# Design review: a minibinder for an Actinomycetota ATPase

The target is an ATPase from an Actinomycetota bacterium.

Target sequence: MRLRVPDVTEILARQVAAAVEEMRGMQLYKPPGVAETIDWATALGKLGTAQLDERTILATLGTVLKYREDLDKVRLHAGEVLLKKALERAAGRA

Starting binder: SNDEEAELEEEIFDLQSDIQMALGDAMQPIFKLDETDDDDEKKKLRKKIKKIADKIAKLIDKLKKVVKKVKNPSYDETVEAYIDMYKKVKAVV

Predicted structure:
Amino acid sequence: MRLRVPDVTEILARQVAAAVEEMRGMQLYKPPGVAETIDWATALGKLGTAQLDERTILATLGTVLKYREDLDKVRLHAGEVLLKKALERAAGRA
Amino acid sequence: SNDEEAELEEEIFDLQSDIQMALGDAMQPIFKLDETDDDDEKKKLRKKIKKIADKIAKLIDKLKKVVKKVKNPSYDETVEAYIDMYKKVKAVV
């Protein structure tokens, strides 16, 4: 019996990328780019994070949002909604 | 009062923003720590990460005190997430 489980790093990278894509649709002053997305996912993987959950994404937004205004906008407007959409998109279907 | 509750909620919001910005500051040194083979550079990176971790710990302590005053159990999970991330950052050093 062989089970194929996606690499934990791969799952995390998809969730981070999906979260960044949702944020890019919010008209931020300095939206995160591809380099910031890769750095975020890589650093979280080095920290041993198996996958992003709502708490982890909301706790680490400052990794990809360098201006307080953008961070506050994401947190006020769509924190839970942003996470839900990112997880559904990363999973391929929720 | 409504004014007191609003001030506590604003402080909670600001502390969370401070914690998240500090967590973000730690990510680049953590990424670079794994990239470099230079022991002197690793030592500099670990020292930087430790300073940021100490800052995060202090901010989380402040947040815990303010959250107790509001009596909103949804903040308990938020504080737990910051503690979990802090422990992960601290474990790097």

All structures and binding effects described here are computed, not measured in a laboratory.

## Step 1: E80D

With E80D, the binder is predicted to bind about as well as before. E80, on binder helix 3, only grazes target R55, and the shorter aspartate has no lasting contact, so little seems to be lost. The starting design remains the incumbent, the best so far.

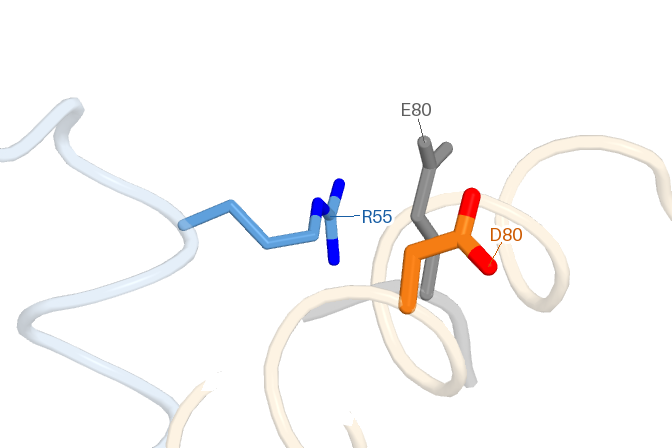
E80D beside target R55, with the old side chain gray, the new one orange and target residues blue. Throughout, dashed lines are the polar contacts of just the one model drawn; the discussion ignores those that don't recur across predictions.

## Step 2: E5L

Relative to the incumbent, E5L makes the modelled interaction neither stronger nor weaker. Neither residue engages the target from this spot early in helix 1. Binder Q16 loses its hydrogen bond to target R75 at no evident cost. The swap is dropped.

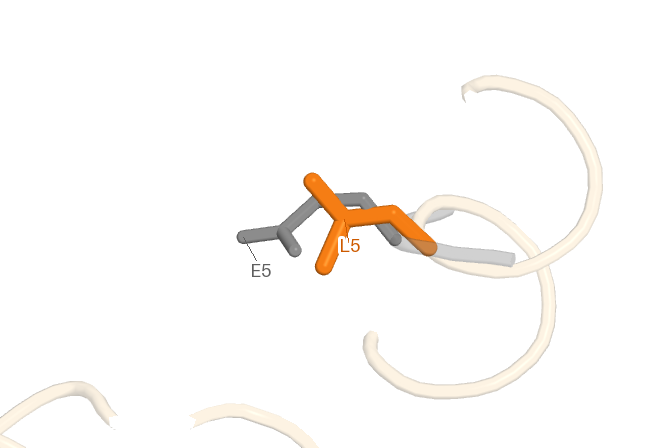
E5L, with no target residue close enough to draw.

## Step 3: S17T and F31Q

S17T and F31Q come together, and predicted binding improves. Both lie on helix 1. T17 keeps serine's hydrogen bonds to target D72 and R75 and still rests against target R68, though without bonding to it. Where F31 lay against target T42, Q31 also reaches A43 and K46 and hydrogen-bonds to the D39 backbone.

Elsewhere, binder Q16 loses its bond to target R75, and binder M21 leaves target L71. Neither swap can take the credit alone, and both enter the new incumbent.

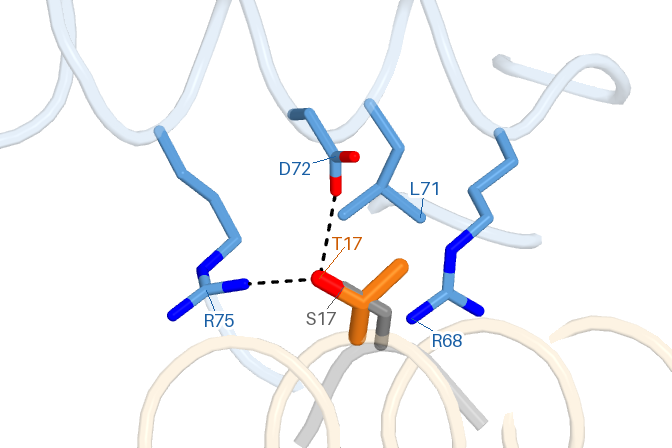
S17T among target R68, L71, D72 and R75.

## Step 4: D14N

D14N yields a binder predicted to match the incumbent. On helix 1, the neutral amide keeps the backbone hydrogen bond with target R68 but gives up the salt bridge, suggesting that this charge pair is dispensable. D14 stays.

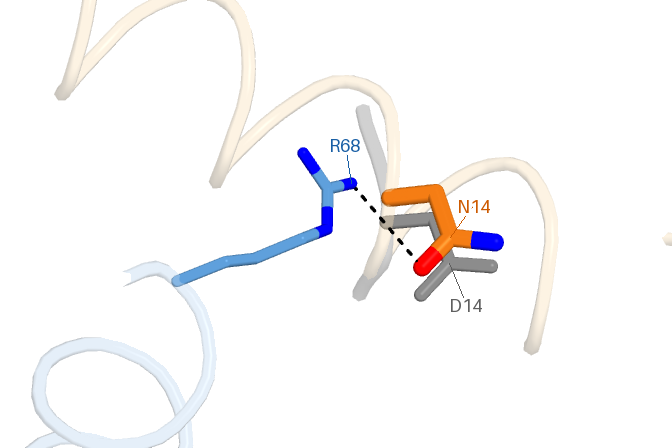
D14N next to target R68.

## Step 5: A81V

With A81V, the binder's computed hold on the target is essentially unchanged. Either side chain sits against target R55 from helix 3. Binder I30 gains contact with target K46, while binder Q16 and M85 lose their packing against target R75 and T60, respectively. These shifts may cancel or simply matter little. The incumbent keeps A81.

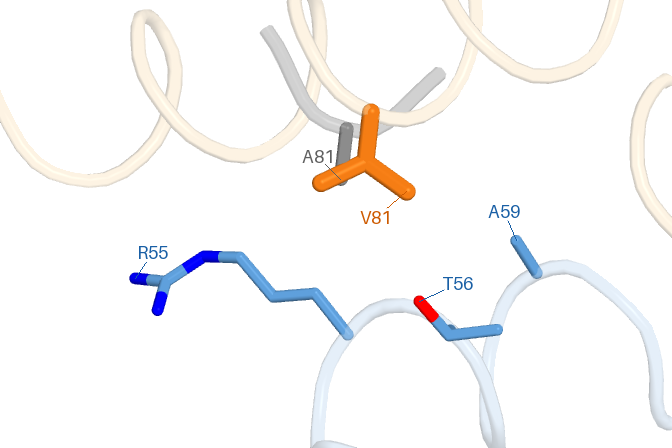
A81V with target R55, T56 and A59.

## Step 6: Q20I

Against the incumbent, the Q20I variant wins on predicted affinity. Q20, midway along helix 1, touches target L58, A59 and L71. Isoleucine keeps these and adds L61 and R75. A branched hydrocarbon probably suits this largely nonpolar patch better than a polar amide does.

Binder M21 also regains target L71, while binder D14 loses its salt bridge to target R68. Q20I is carried forward.

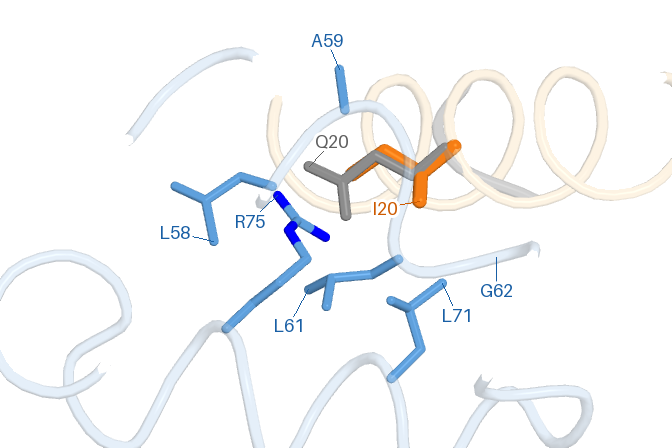
Q20I amid target L58, A59, L61, G62, L71 and R75.

## Step 7: F13M

As for F13M, the binder ends up with far worse predicted binding. The F13 ring on helix 1 lies against target D72, R75 and L76. Methionine retains the R75 packing and backbone hydrogen bond but loses D72 and L76. A slim, flexible chain apparently cannot cover the surface that the broad ring does, despite being hydrophobic. F13 stays.

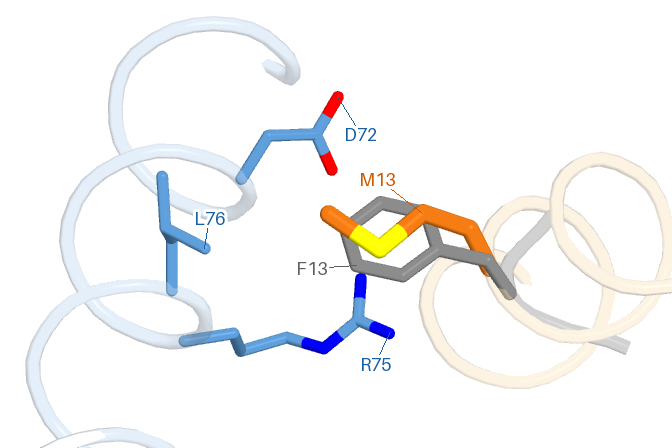
F13M beside target D72, R75 and L76.

## Step 8: Q31V

Relative to the incumbent, Q31V makes the modelled interaction much stronger. By now Q31 touches target T42 and K46 and no longer shows its bond to D39. Valine sits against target T42 and A43, and binder D14 recovers its salt bridge with target R68.

A compact nonpolar group plausibly fits the threonine and alanine methyls while avoiding the cost of burying an unpaired amide. So a residue that arrives in a successful pair may still be worth replacing. V31 joins the incumbent.

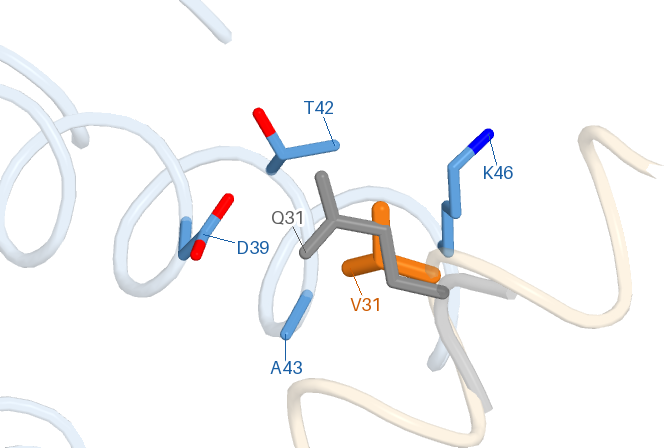
Q31V with target D39, T42, A43 and K46.

## Step 9: I30M

The swap here is I30M, and computed binding worsens. I30, on helix 1, rests against target L47, which methionine only brushes. Binder M85 also loses target T60, but that happens without a net penalty in step 5, so poorer L47 packing is the likelier cause. I30 is retained.

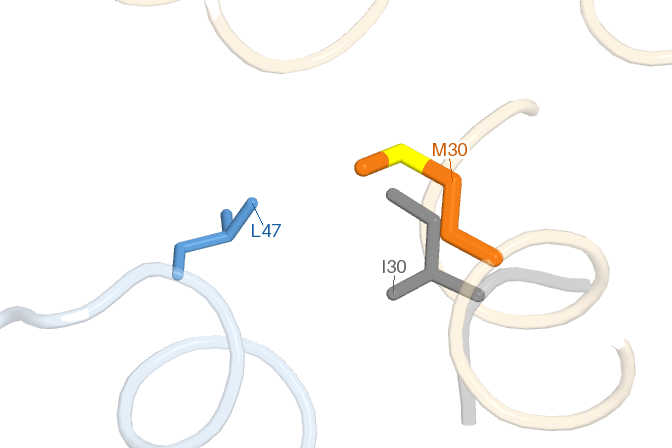
I30M next to target L47.

## Step 10: D3A

D3A yields a binder expected to be equivalent to the incumbent. This position near the binder's N-terminus has no persistent target contact with either side chain. The swap is not kept.

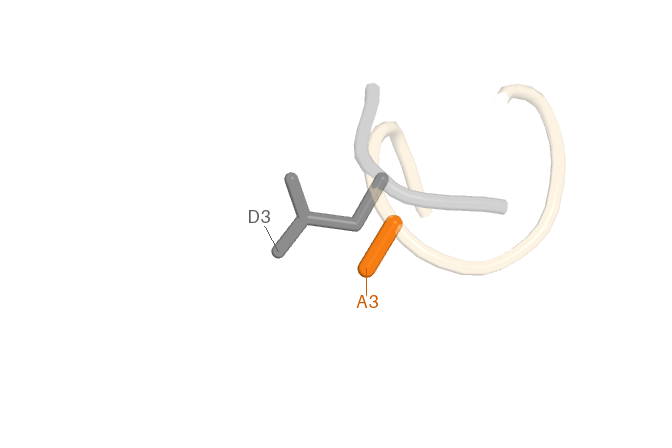
D3A, with no target residue within drawing distance.

## Step 11: K42R

With K42R, the predicted grip on the target stays about the same. Binder position 42 is on helix 2, and neither positively charged residue engages the target from there. The incumbent stands.

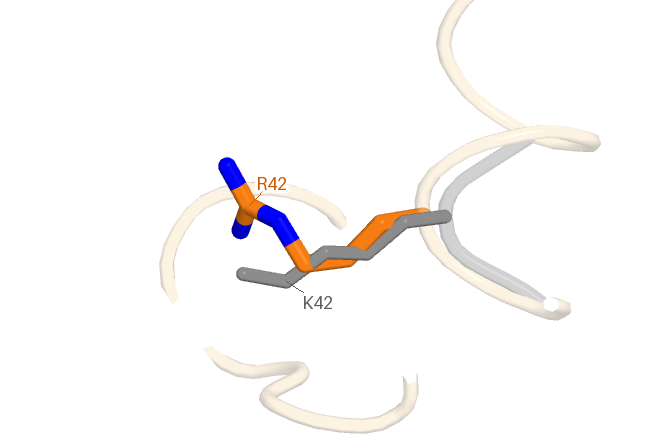
K42R on the binder, with no target residue near enough to show.

## Step 12: Y75D

Against the incumbent, the Y75D variant ties on computed affinity. Trading a ring for an acid is chemically drastic, but neither makes sustained contact with the target from this part of helix 3. Binder Y75 stays.

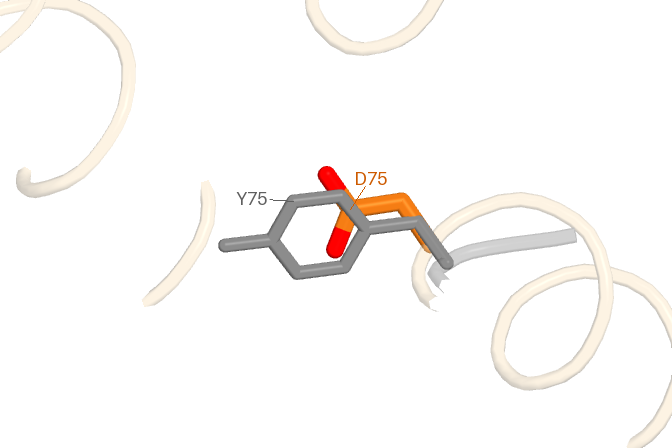
Y75D on the binder, with no target residue close enough to appear.

## Step 13: I30V

As for I30V, the binder is expected to bind about as well as before. Valine preserves the packing against target L47 that methionine largely loses. Isoleucine and valine both branch next to the backbone, so that shape may matter more here than length. The incumbent keeps I30.

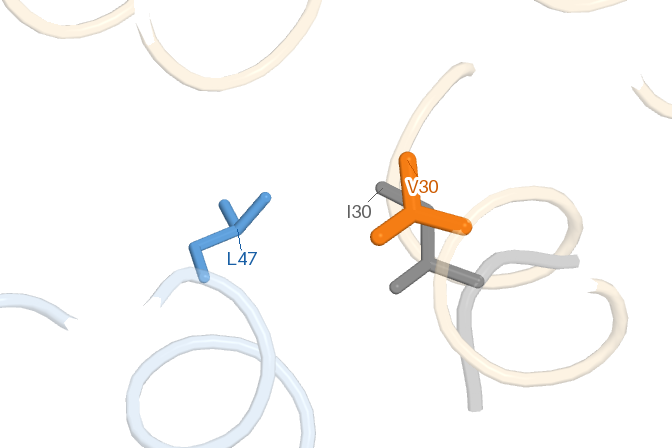
I30V beside target L47.

## Step 14: T78I and K88D

Relative to the incumbent, T78I and K88D together make the predicted interaction weaker. On helix 3, T78 skims target R55, whereas I78 has no lasting contact. Both K88 and D88 lie against target L47. A short acid may be a poorer neighbour for leucine than lysine's long hydrocarbon stem, but the contacts do not settle the cause, and neither swap is tested alone. Both are dropped.

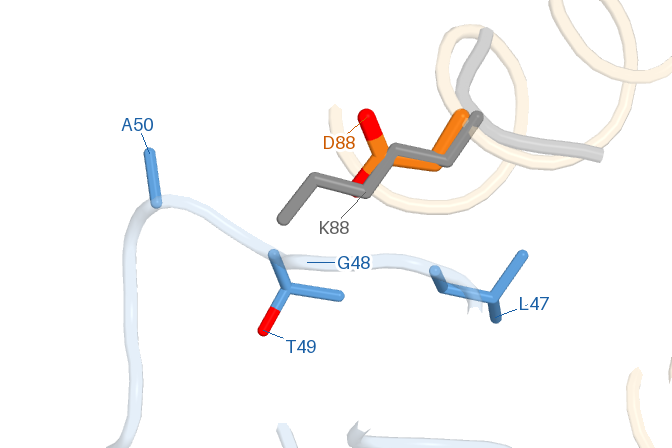
K88D with target L47, G48, T49 and A50.

## Step 15: I20L

Next comes I20L, and modelled binding worsens sharply. Leucine keeps target A59, L71 and R75 but misses L61, and binder Y82 comes away from target A59. Since the two side chains are isomers, shape is the likely explanation. Glutamine also misses L61 and also trails isoleucine, which suggests that reaching this residue matters. I20 stays.

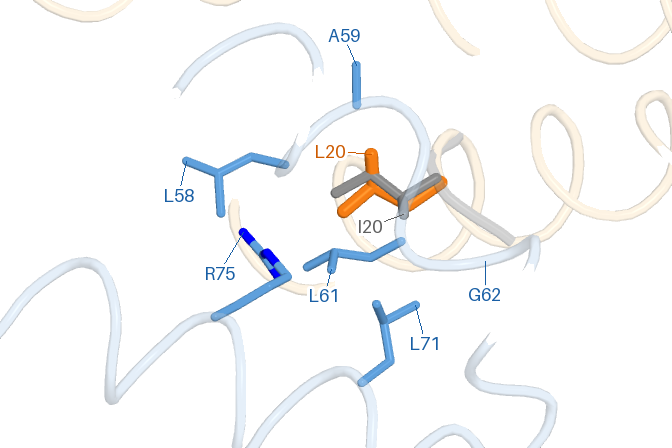
I20L amid target L58, A59, L61, G62, L71 and R75.

## Step 16: D18W

D18W yields a binder computed to be on a par with the incumbent. The salt bridge from this helix 1 position to target R68 disappears, and tryptophan finds no stable partner. R68 also loses its backbone hydrogen bond with binder D14 and its packing with binder M21. As in step 4, the R68 region seems forgiving. The swap is not adopted.

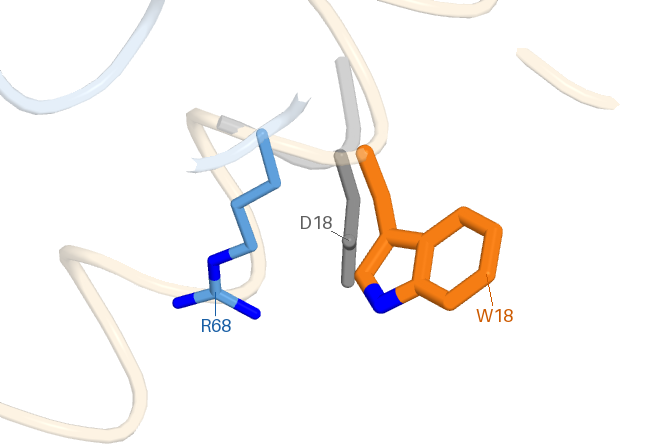
D18W next to target R68.

## Step 17: M27L

With M27L, the binder's predicted hold on the target loosens. M27, on helix 1, spans target A43, L47 and T63. Leucine keeps A43 and L47 but touches T60 in place of T63. Methionine's longer, unbranched chain probably fits this site better. M27 stays.

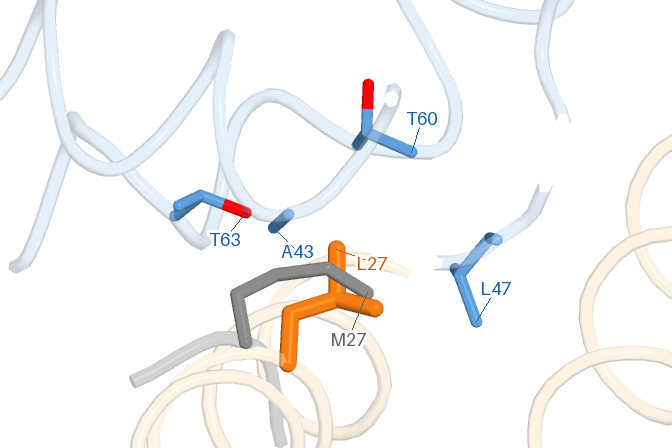
M27L among target A43, L47, T60 and T63.

## The design with S17T, Q20I and F31V

The best design overall carries S17T, Q20I and F31V, the last reached by way of glutamine. It is predicted to bind far better than the starting binder, and its interface is modelled with confidence.

Final binder: SNDEEAELEEEIFDLQTDIIMALGDAMQPIVKLDETDDDDEKKKLRKKIKKIADKIAKLIDKLKKVVKKVKNPSYDETVEAYIDMYKKVKAVV

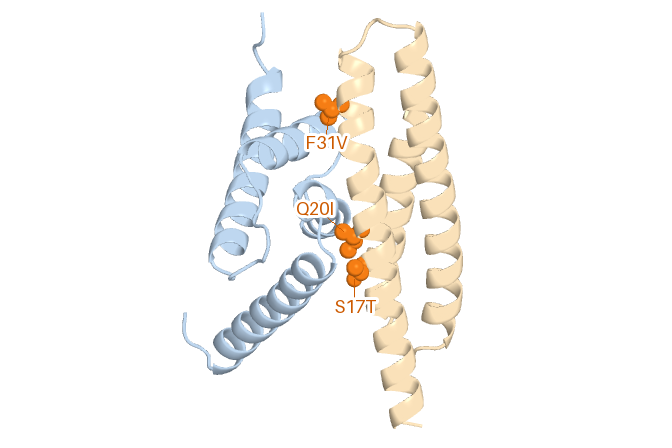
The whole final complex, with the target pale blue, the binder pale orange and the side chains that differ from the start as orange spheres.

## What this target wants

The predictions favor closely fitted nonpolar side chains along binder helix 1. They prefer phenylalanine's ring at 13 against target D72, R75 and L76, isoleucine at 20 reaching target L61, and methionine at 27 reaching target T63. Position 30 takes isoleucine or valine against target L47, and position 31 does best with compact valine against target T42 and A43.

Threonine at 17 hydrogen-bonds to target D72 and R75, though its own contribution is not isolated. The salt bridge from either binder D14 or D18 to target R68 appears expendable, but replacing both acids is untested. Helix 3 adds contacts, with E77 and A81 at target R55, Y82 at target A59, M85 at target T60 and K88 at target L47.

The predictions argue against methionine at 13 or 30, leucine at 20 or 27, glutamine at 20 or 31, and T78I combined with K88D. Swaps away from the interface bring no computed gain, while at its core even one hydrophobic residue cannot be assumed to stand in for another.